# Editing a nanobody against nucleoid-associated protein LA_4332

The target was nucleoid-associated protein LA_4332 from Leptospiraceae.

Target sequence: MFDKIKNFSEILSNMGSFREKMEEVKKRIASIRVVGDAGAGMVTVTASGEGQITNVFINKQLFDADDNKMLEDLVMAATNDALKKAKEATAYEFQSASGGLDFSEISKMFGGKFG

Starting nanobody, numbered sequentially along the chain: QVQLQESGGGSVQAGGSLTLSCAASGYTDNFLIMGWFRQAPGKENEGVAAISGSGSSTTYADSVKGRFTISRDNAKDTVYLRMNSLKPEDTAIYYCASLLYNIWSDEQSIYWGQGTQVTVSS

Folding the sequences together gives this model.
């Protein structure tokens, strides 16, 4: 059963229109930048669509407060917020791209008569 | 881990209507395509309808065009198949399937539900 499903997935991945569309999606994901926020902007973290942290901003007031635990908590919260937003933005791009697939090619793989 | 749960099957007289539902759990954030397939006794599996992850593109088998409508509720991760003007030839086990693509690993996966029986009597 797995072998049949795997072979079917390999056929789909070799379709030219699918491969071209996925390359477009990968390019858009690579350009995604999202900002996570904690403490009303006291800490902001920028994440890419590929899941890389590309910037961390910490307001100087947090250093002046001399509270390492609060700083650590806010950085963690802002980072998690950024990573969550990156995952959501990437998922949106992926779902949007599925609208451009050639469904007639898919029906041939199932032996069906999709329109 | 994706799981698909069909519901809404049953028995109906010819000319009647049914709506099938497929609830996805686990996640659907890398969902490409979701569709309905059916298998009648002694026949091969055939595609019925498919919908894109965004809900913007749909396709139907010629045998069901104009009678069946596939739709998606993004808020509930649920796909519906509204079946009108049912015929005895529509009698089959209906399976929900989803095609996922993991952009991080570049892997494709197909998940199938357990199936729901639709019986259309003359």
């Amino acid at each position: 059963m797995f072998d049949k499903i795997k072979n079917f997935s390999e056929i789909l991945s070799n379709m030219g229109s699918f491969r071209e569309k996925m390359e477009e999606v990968k390019k858009r994901i690579a350009s995604i930048r999202v900002v996570g926020d904690a403490g009303a902007g006291m800490v902001t973290v920028t994440a890419s669509g590929e899941g890389q942290i590309t910037n961390v901003f910490i307001n100087k007031q947090l250093f002046d407060a001399d509270d390492n635990k609060m700083l650590e908590d806010l950085v963690m919260a802002a980072t998690n917020d950024a990573l969550k937003k990156a995952k959501e933005a990437t998922a949106y791009e992926f779902q949007s791209a599925s609208g451009g697939l050639d469904f007639s090619e898919i029906s041939k793989m199932f032996g069906g008569k999709f329109g | 881990q994706v799981q698909l749960q069909e519901s809404g099957g049953g028995s109906v007289q010819a000319g009647g209507s049914l709506t099938l539902s497929c609830a996805a759990s686990g996640y659907t954030d890398n969902f490409l395509i979701m569709g309905w397939f059916r298998q009648a006794p002694g026949k091969e599996n055939e595609g019925v309808a498919a919908i894109s992850g965004s809900g913007s593109s749909t396709t139907y088998a010629d045998s069901v065009k104009g009678r069946f409508t596939i739709s998606r509720d993004n808020a509930k991760d649920t796909v519906y198949l509204r079946m009108n003007s049912l015929k005895p030839e529509d009698t089959a086990i209906y399976y929900c399937a989803s095609l996922l693509y993991n952009i991080w690993s570049d892997e494709q996966s197909i998940y199938w539900g357990q199936g729901t029986q639709v019986t259309v009597s003359s």

All structures and binding effects described here were predicted by computation, and none was measured.

## I33V/S52D/S57T/W104Y

The first mutant changed Ile33 in the nanobody's CDR1, Ser52 and Ser57 in CDR2, and Trp104 in CDR3. The starting design could not be placed reliably on the target, so their contacts were unknown. Predicted binding remained comparable. The mutant had no dependable pose either, and the starting sequence stayed as the working design.

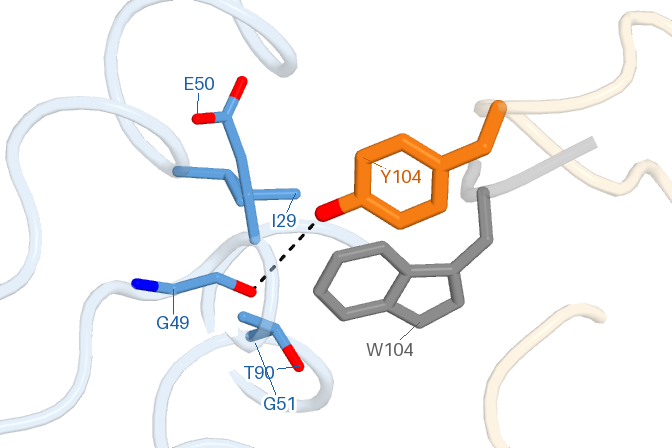
W104Y near target Ile29, Glu50 and Thr90, with the old side chain in gray, the new one in orange and target residues in blue. Throughout, dashed lines are the polar contacts of just the one model drawn; the text counts only contacts that most of the models share.

## L32R/T58S/Y101R

Arginines replaced Leu32 in CDR1 and Tyr101 in CDR3, and CDR2's Thr58 lost a methyl group. The original contacts were again unknown. This mutant was expected to fall short of the working design and was dropped. With no reliable pose, one could only suspect that charges were poor substitutes for two largely nonpolar side chains.

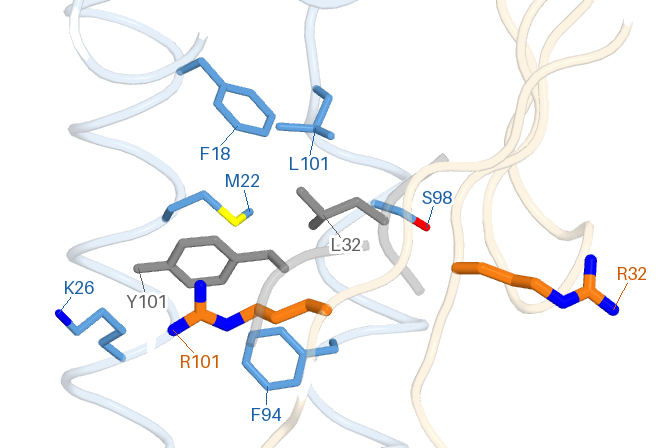
Y101R and L32R with target Phe18, Met22, Phe94 and Leu101.

## D29R/G35Y/D106Q/Q108P

These edits removed aspartates from CDR1 and CDR3, put a ring at Gly35 and introduced proline at Gln108, all positions without assignable contacts. Interaction with the target was predicted to be favored, and this became the working design.

A well-defined pose emerged. Tyr35 packed against target Ser107 and Phe110, and Pro108 against Phe8, Ser9 and Leu12 on the N-terminal helix. Arg29 made a backbone hydrogen bond with target Gln95, while Gln106 hydrogen-bonded to Glu23, a carboxylate that aspartate might have repelled. Added hydrophobic packing and reduced negative charge could both have contributed.

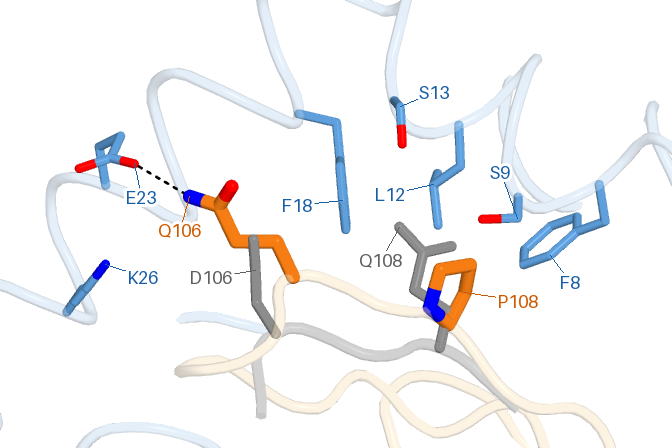
Q108P and D106Q with target Phe8, Ser9, Leu12 and Glu23.

## N30I/S54E/L99F/I103M

In CDR1, Asn30 lay against target Phe94, and CDR2's Ser54 made a backbone hydrogen bond with target Ser98. In CDR3, Leu99 packed on the target's Phe8 and Phe110, and Ile103 on its Met22, Val25 and Lys26. With all four replaced, predicted binding deteriorated. The pose became uncertain, and the mutant was discarded. Phenylalanine may have crowded the space between two target rings, though any of the edits could have been responsible.

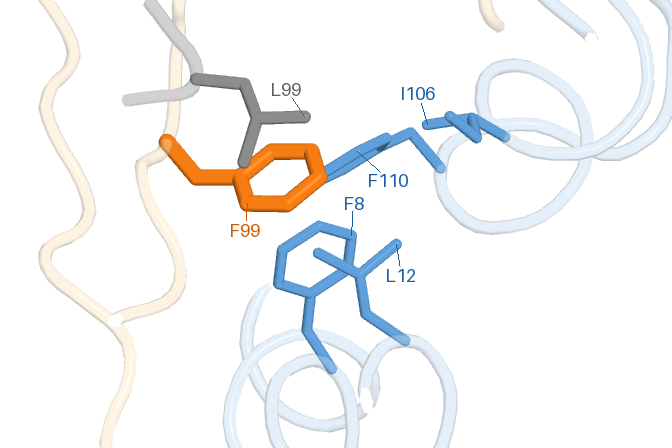
L99F, overlaid on the earlier pose, with target Phe8, Leu12, Ile106 and Phe110.

## G53A/S109I

Gly53 in CDR2 only grazed target Gln95 and Ser98, and Ser109 in CDR3 had no persistent partner. The mutant was expected to bind less well than the working design. It lost the defined pose and was set aside. Such slight original contacts offered no explanation.

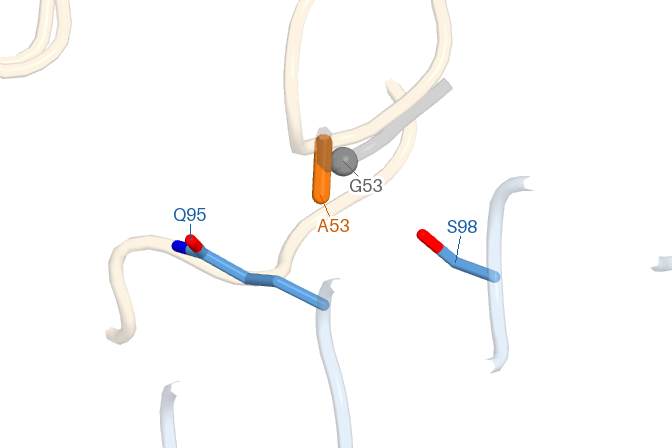
G53A, overlaid on the earlier pose, beside target Gln95 and Ser98.

## N30G/I51R/W104Y

The nanobody's Asn30 rested on target Phe94, Ile51 in CDR2 brushed target Phe103, and Trp104 packed on target Lys26, Ile29 and Glu50. Interaction was predicted to be favored, and all three edits were carried forward.

Gly30 only skimmed target Ala91 and Phe94, and Arg51 remained marginal. Tyr104 kept Lys26 and Glu50 but gave up Ile29. Elsewhere, Ser52 gained target Ser98 and Ile103 lost target Val25. The smaller, hydroxyl-bearing ring may have suited its charged neighbors, although W104Y had brought no evident gain in the first mutant.

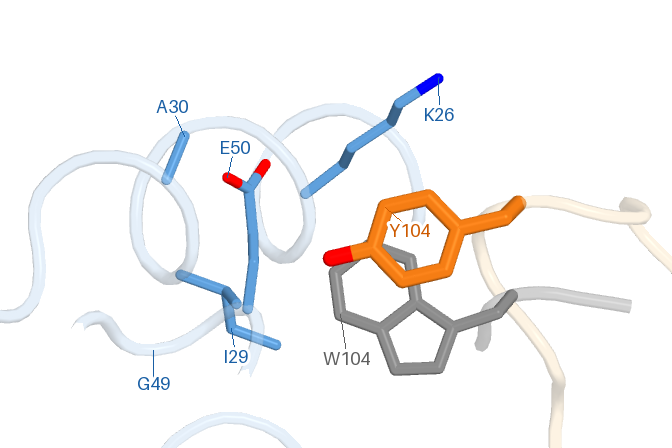
W104Y with target Lys26, Ile29 and Glu50.

## Y35T/Y101I

Two nanobody tyrosines were replaced: Tyr35, which packed on target Phe110, and Tyr101, which packed on target Phe18 and Met22. Predicted binding deteriorated sharply, and neither edit was kept.

The nanobody shifted. Thr35 touched target Phe110 and Phe114, while Ile101 met Phe94 in place of the tyrosine's partners. Glu107 gained a salt bridge to target Lys26, but Ile33, Ser52 and Gly53 all lost contacts. The shorter, branched side chains probably could not fill the space that the rings had occupied.

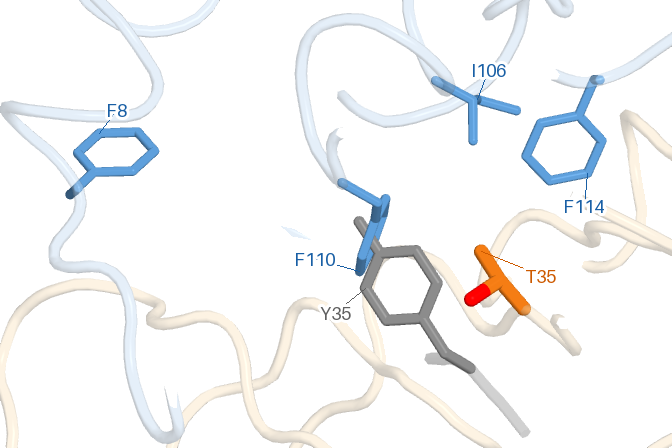
Y35T with target Phe8, Ile106, Phe110 and Phe114.

## Y27S/L32T/R51L/P108Y

Tyr27 in CDR1 and Arg51 lightly touched target Lys87 and Phe103, respectively. Leu32 sat among target Phe18, Met22, Phe94 and Ser98, and Pro108 lay on target Ser9 and Ser13. This mutant was expected to fall far short of the working design and was rejected. No reliable pose remained. Threonine plausibly underfilled leucine's hydrophobic site, and tyrosine may have been too bulky against the N-terminal helix.

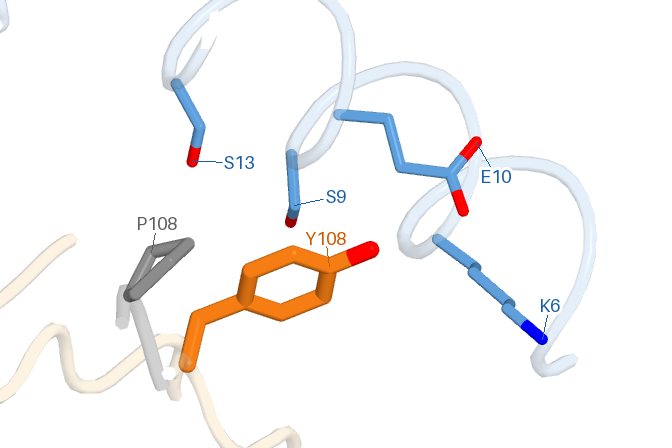
P108Y with target Lys6, Ser9, Glu10 and Ser13.

## Y35N/S54A

The nanobody's Tyr35 contacted target Phe110, and Ser54 had its backbone hydrogen bond with target Ser98. Interaction was predicted to be disfavored, so the working design stood.

Asn35 still reached Phe110, and Ala54 kept the bond while adding contact with target Gln95. However, the pose moved and Pro108 lost target Ser13. Both mutants that removed Tyr35 had displaced the nanobody, suggesting that this ring helped seat it.

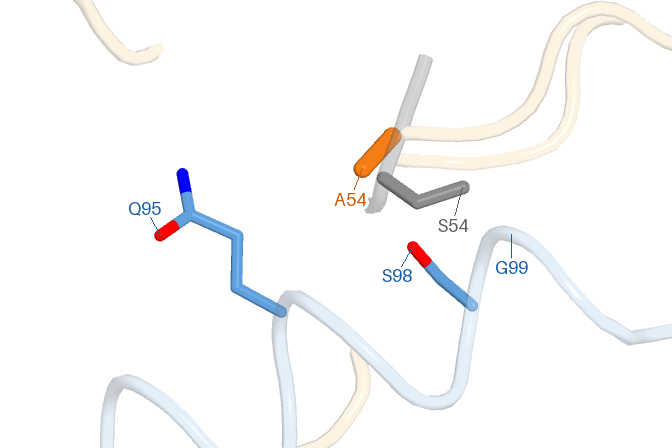
S54A with target Gln95, Ser98 and Gly99.

## G30N/Y104W

This mutant restored two starting residues while retaining Arg51. Gly30 had been grazing target Ala91 and Phe94, and Tyr104 packing on target Lys26 and Glu50. Predicted binding deteriorated, and the reversions were dropped.

Asn30 regained Phe94, and Trp104 added target Ile29 and Ala30. Arg29 and Tyr35 also gained contacts, while Pro108 exchanged target Ser13 for Phe8. More contact thus did not ensure a better prediction. Gly30, Tyr104 or both evidently mattered, for reasons the contacts did not reveal.

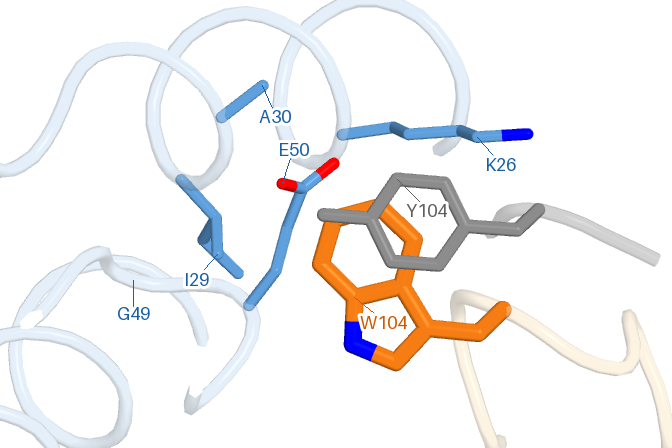
Y104W with target Lys26, Ile29, Ala30 and Glu50.

## T59N/E107K

Thr59 in CDR2 packed on target Phe103, whereas Glu107 in CDR3 had no lasting contact. The mutant was expected to surpass the working design, and it took over that role.

Asn59 reached both Phe103 and Phe114, the latter in the target's C-terminal loop, and Lys107 brushed target Ser9 and Ser13. Tyr35 also gained Phe114 and Pro108 traded target Ser13 for Phe8, while Ser52 and Ile110 each lost a contact. Better enclosure of Phe114 was a plausible cause, though the charge reversal could also have helped.

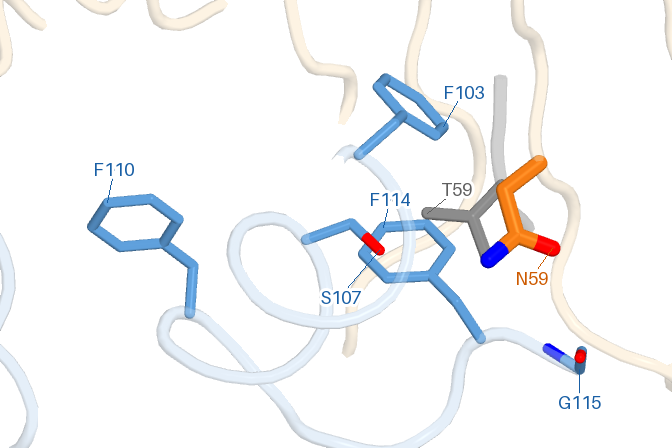
T59N with target Phe103, Phe110 and Phe114.

## A50Y/Y101I/Q106D

Ala50 in CDR2 lay against target Phe103 and Phe114. Tyr101 packed on target Phe18, Met22 and Phe94, and Gln106 lightly touched target Ser13, Glu23 and Lys26. Interaction was predicted to be strongly disfavored. The mutant could no longer be placed reliably and was abandoned. Each edit had a plausible cost: bulk where only a methyl had sat, a ring removed from a hydrophobic cluster, and negative charge near Glu23.

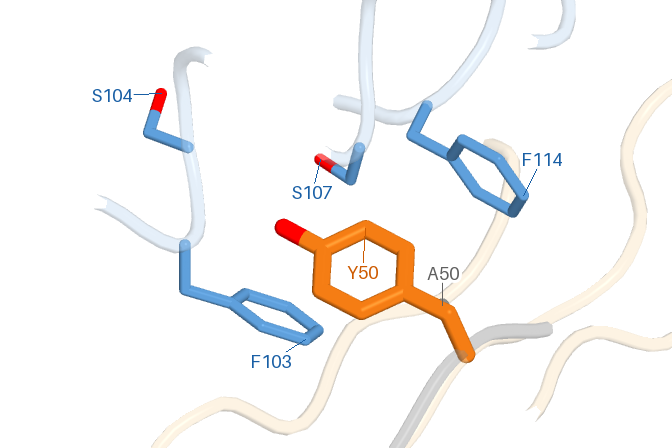
A50Y, overlaid on the earlier pose, with target Phe103, Ser107 and Phe114.

## M34T/S54G

Met34 in CDR1 made no consistent target contact, and Ser54 made its backbone hydrogen bond with target Ser98. Predicted binding improved, and both edits joined the working design.

Thr34 stayed out of contact, and Gly54 preserved the bond. Arg29 gained target Lys87 and Thr90, Ile33 moved from target Ile106 to Leu101, and Pro108 lost target Phe8. Since neither new residue added a contact, the benefit may have come indirectly from loop shape.

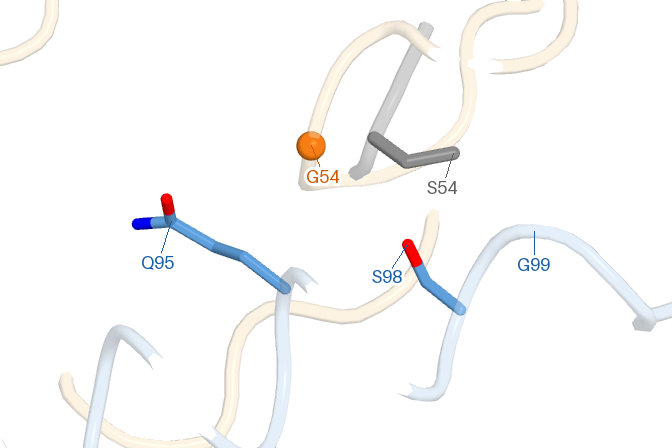
S54G with target Gln95, Ser98 and Gly99.

## R29Y/F31N/G54F/S56V

In CDR1, Arg29 packed on target Lys87 and Thr90, and Phe31 skimmed target Phe94 and Gln95. In CDR2, Gly54 bonded to target Ser98, and Ser56 brushed target Gly99. This mutant was expected to fall well below the working design and was not retained. Its pose was unreliable. Larger side chains may have obstructed CDR2's approach to the target helix, although the CDR1 edits could equally have hurt.

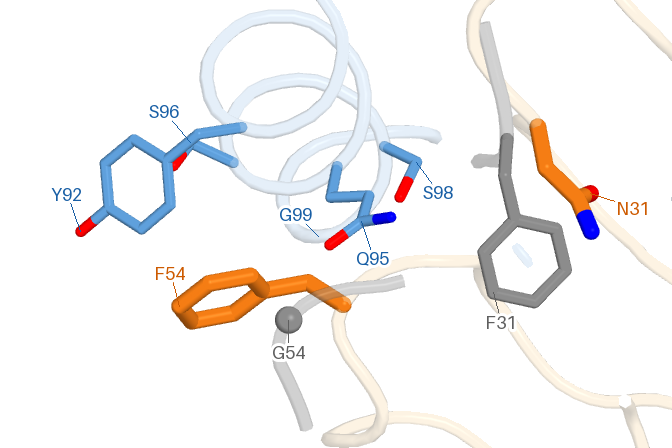
G54F and F31N with target Tyr92, Gln95, Ser96 and Ser98.

## G53A/L100Y/S109I

G53A and S109I returned, now with L100Y in CDR3. Gly53 made a backbone hydrogen bond with target Ser98, Leu100 had no steady partner, and Ser109 grazed target Phe8. Interaction was predicted to be favored, making this the working design.

Ala53 kept the bond and packed on target Gln95. Tyr100 remained out of contact and Ile109 marginal, while Arg29 and framework residues Phe37 and Asn45 each lost a contact. Because G53A/S109I had fared poorly before, the difference presumably lay in Tyr100 or the edits accumulated since.

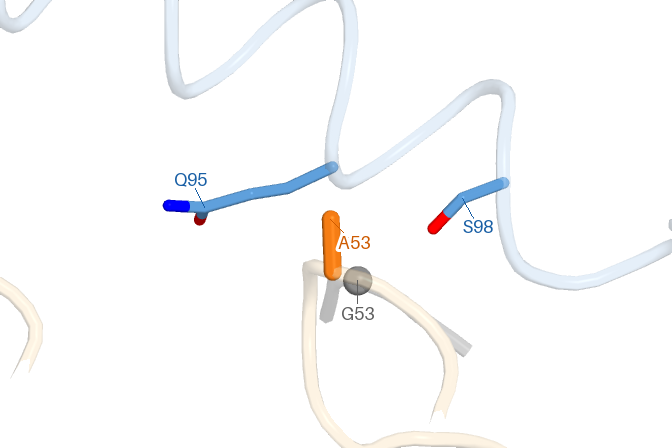
G53A with target Gln95 and Ser98.

## G54L/Q106N

By now Gly54 only brushed target Gln95 and Ser98, while Gln106 hydrogen-bonded to target Glu23. Predicted binding deteriorated, and the working design was kept.

Leu54 packed on target Tyr92, Gln95 and Ser96, and the shorter Asn106 bonded to Lys26 instead of Glu23. Arg29 gained a salt bridge to target Glu88, and Leu32 a backbone bond with target Ser98. Against that, Tyr35 lost its hydrogen bond to the backbone of target Ser107, framework Glu44 its salt bridge to target Lys113, and Ile103 its contact with target Ile29. These losses apparently outweighed the gains.

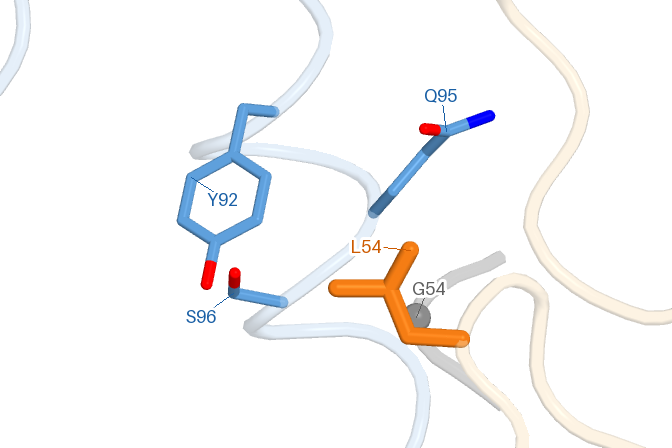
G54L with target Tyr92, Gln95 and Ser96.

## F31L/S105R

The nanobody's Phe31 scarcely touched target Phe94, and Ser105 in CDR3 had no regular contact. The mutant was expected to roughly equal the working design, which stayed in place. Leu31 and Arg105 were just as peripheral, which probably explained the tolerance. Arg29 recovered target Thr90, and Asn45 a bond to the backbone of target Lys113, without evident benefit.

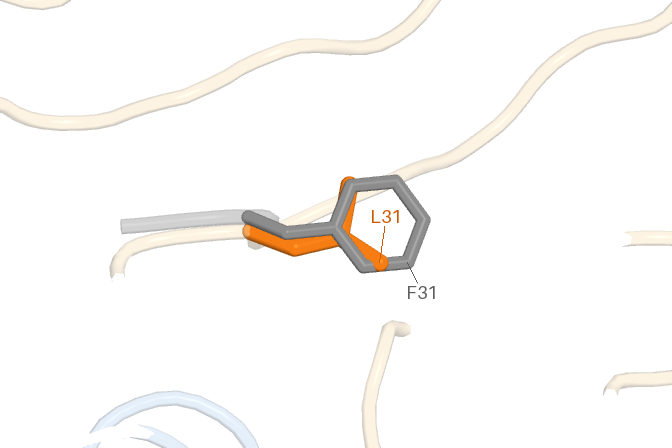
F31L, with no target residue close enough to be drawn.

## A53N/G54V/S56N/I110V

Ala53 packed on target Gln95 and bonded to Ser98, while Gly54 and Ser56 skirted the same helix. Ile110 in CDR3 packed on target Phe8 and Phe110. Interaction was predicted to be strongly disfavored, and the edits were discarded. No trustworthy pose survived. Three enlarged residues probably crowded CDR2, and valine may have loosened the packing against the two phenylalanines.

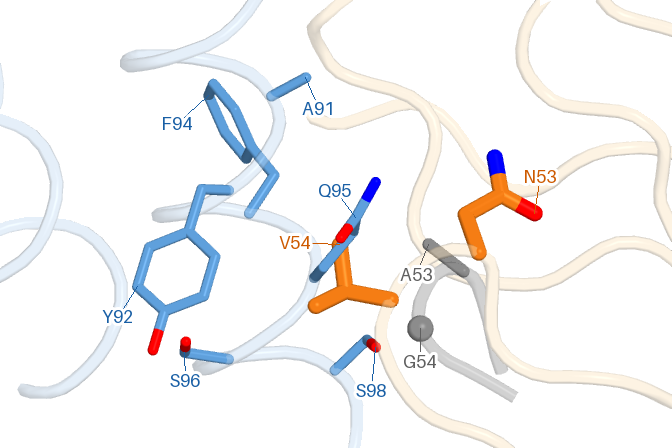
G54V and A53N, overlaid on the earlier pose, with target Tyr92, Phe94, Gln95 and Ser98.

## The resulting design and the target's preferences

The best design was the G53A/L100Y/S109I mutant, which also carried D29R/G35Y/D106Q/Q108P, N30G/I51R/W104Y, T59N/E107K and M34T/S54G. It had a confidently modeled interface and was predicted to bind far better than the start.

Its sequence: QVQLQESGGGSVQAGGSLTLSCAASGYTRGFLITYWFRQAPGKENEGVAARSAGGSSTNYADSVKGRFTISRDNAKDTVYLRMNSLKPEDTAIYYCASLYYNIYSQKPIIYWGQGTQVTVSS

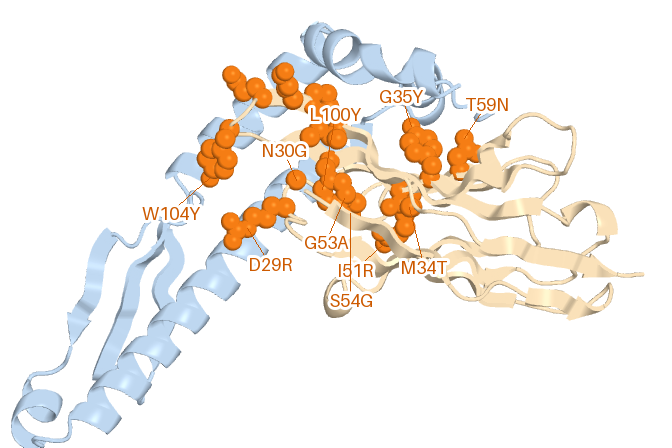
The final complex, with the target in pale blue, the nanobody in pale orange and side chains differing from the start as orange spheres.

No edit was tested alone, so individual preferences remained inferences. The predictions chiefly favored hydrophobic coverage of the target's phenylalanines. Nanobody Leu32 and Tyr101 covered target Phe18, Met22 and Phe94, with Ile103 also on Phe94. Leu99, Pro108 and Ile110 together covered target Phe8 and Leu12. Tyr35 packed on target Phe103 and Phe110 while hydrogen-bonding to the backbone, and compact Ala50 and Asn59 met Phe103 and Phe114.

Small CDR2 residues, notably Ala53 and Gly54, were favored beside target Gln95 and Ser98. Polar links completed the interface: Gln106 to target Glu23, Tyr104 to the backbone of target Glu50, and framework Glu44 and Gly47 to target Lys113.

The predictions argued against removing the nanobody's tyrosines at 35 or 101, putting polar residues at 32, enlarging 50, 54, 99 or 108, and shortening Gln106. They favored keeping the hydrophobic packing intact and CDR2 compact over simply adding contacts.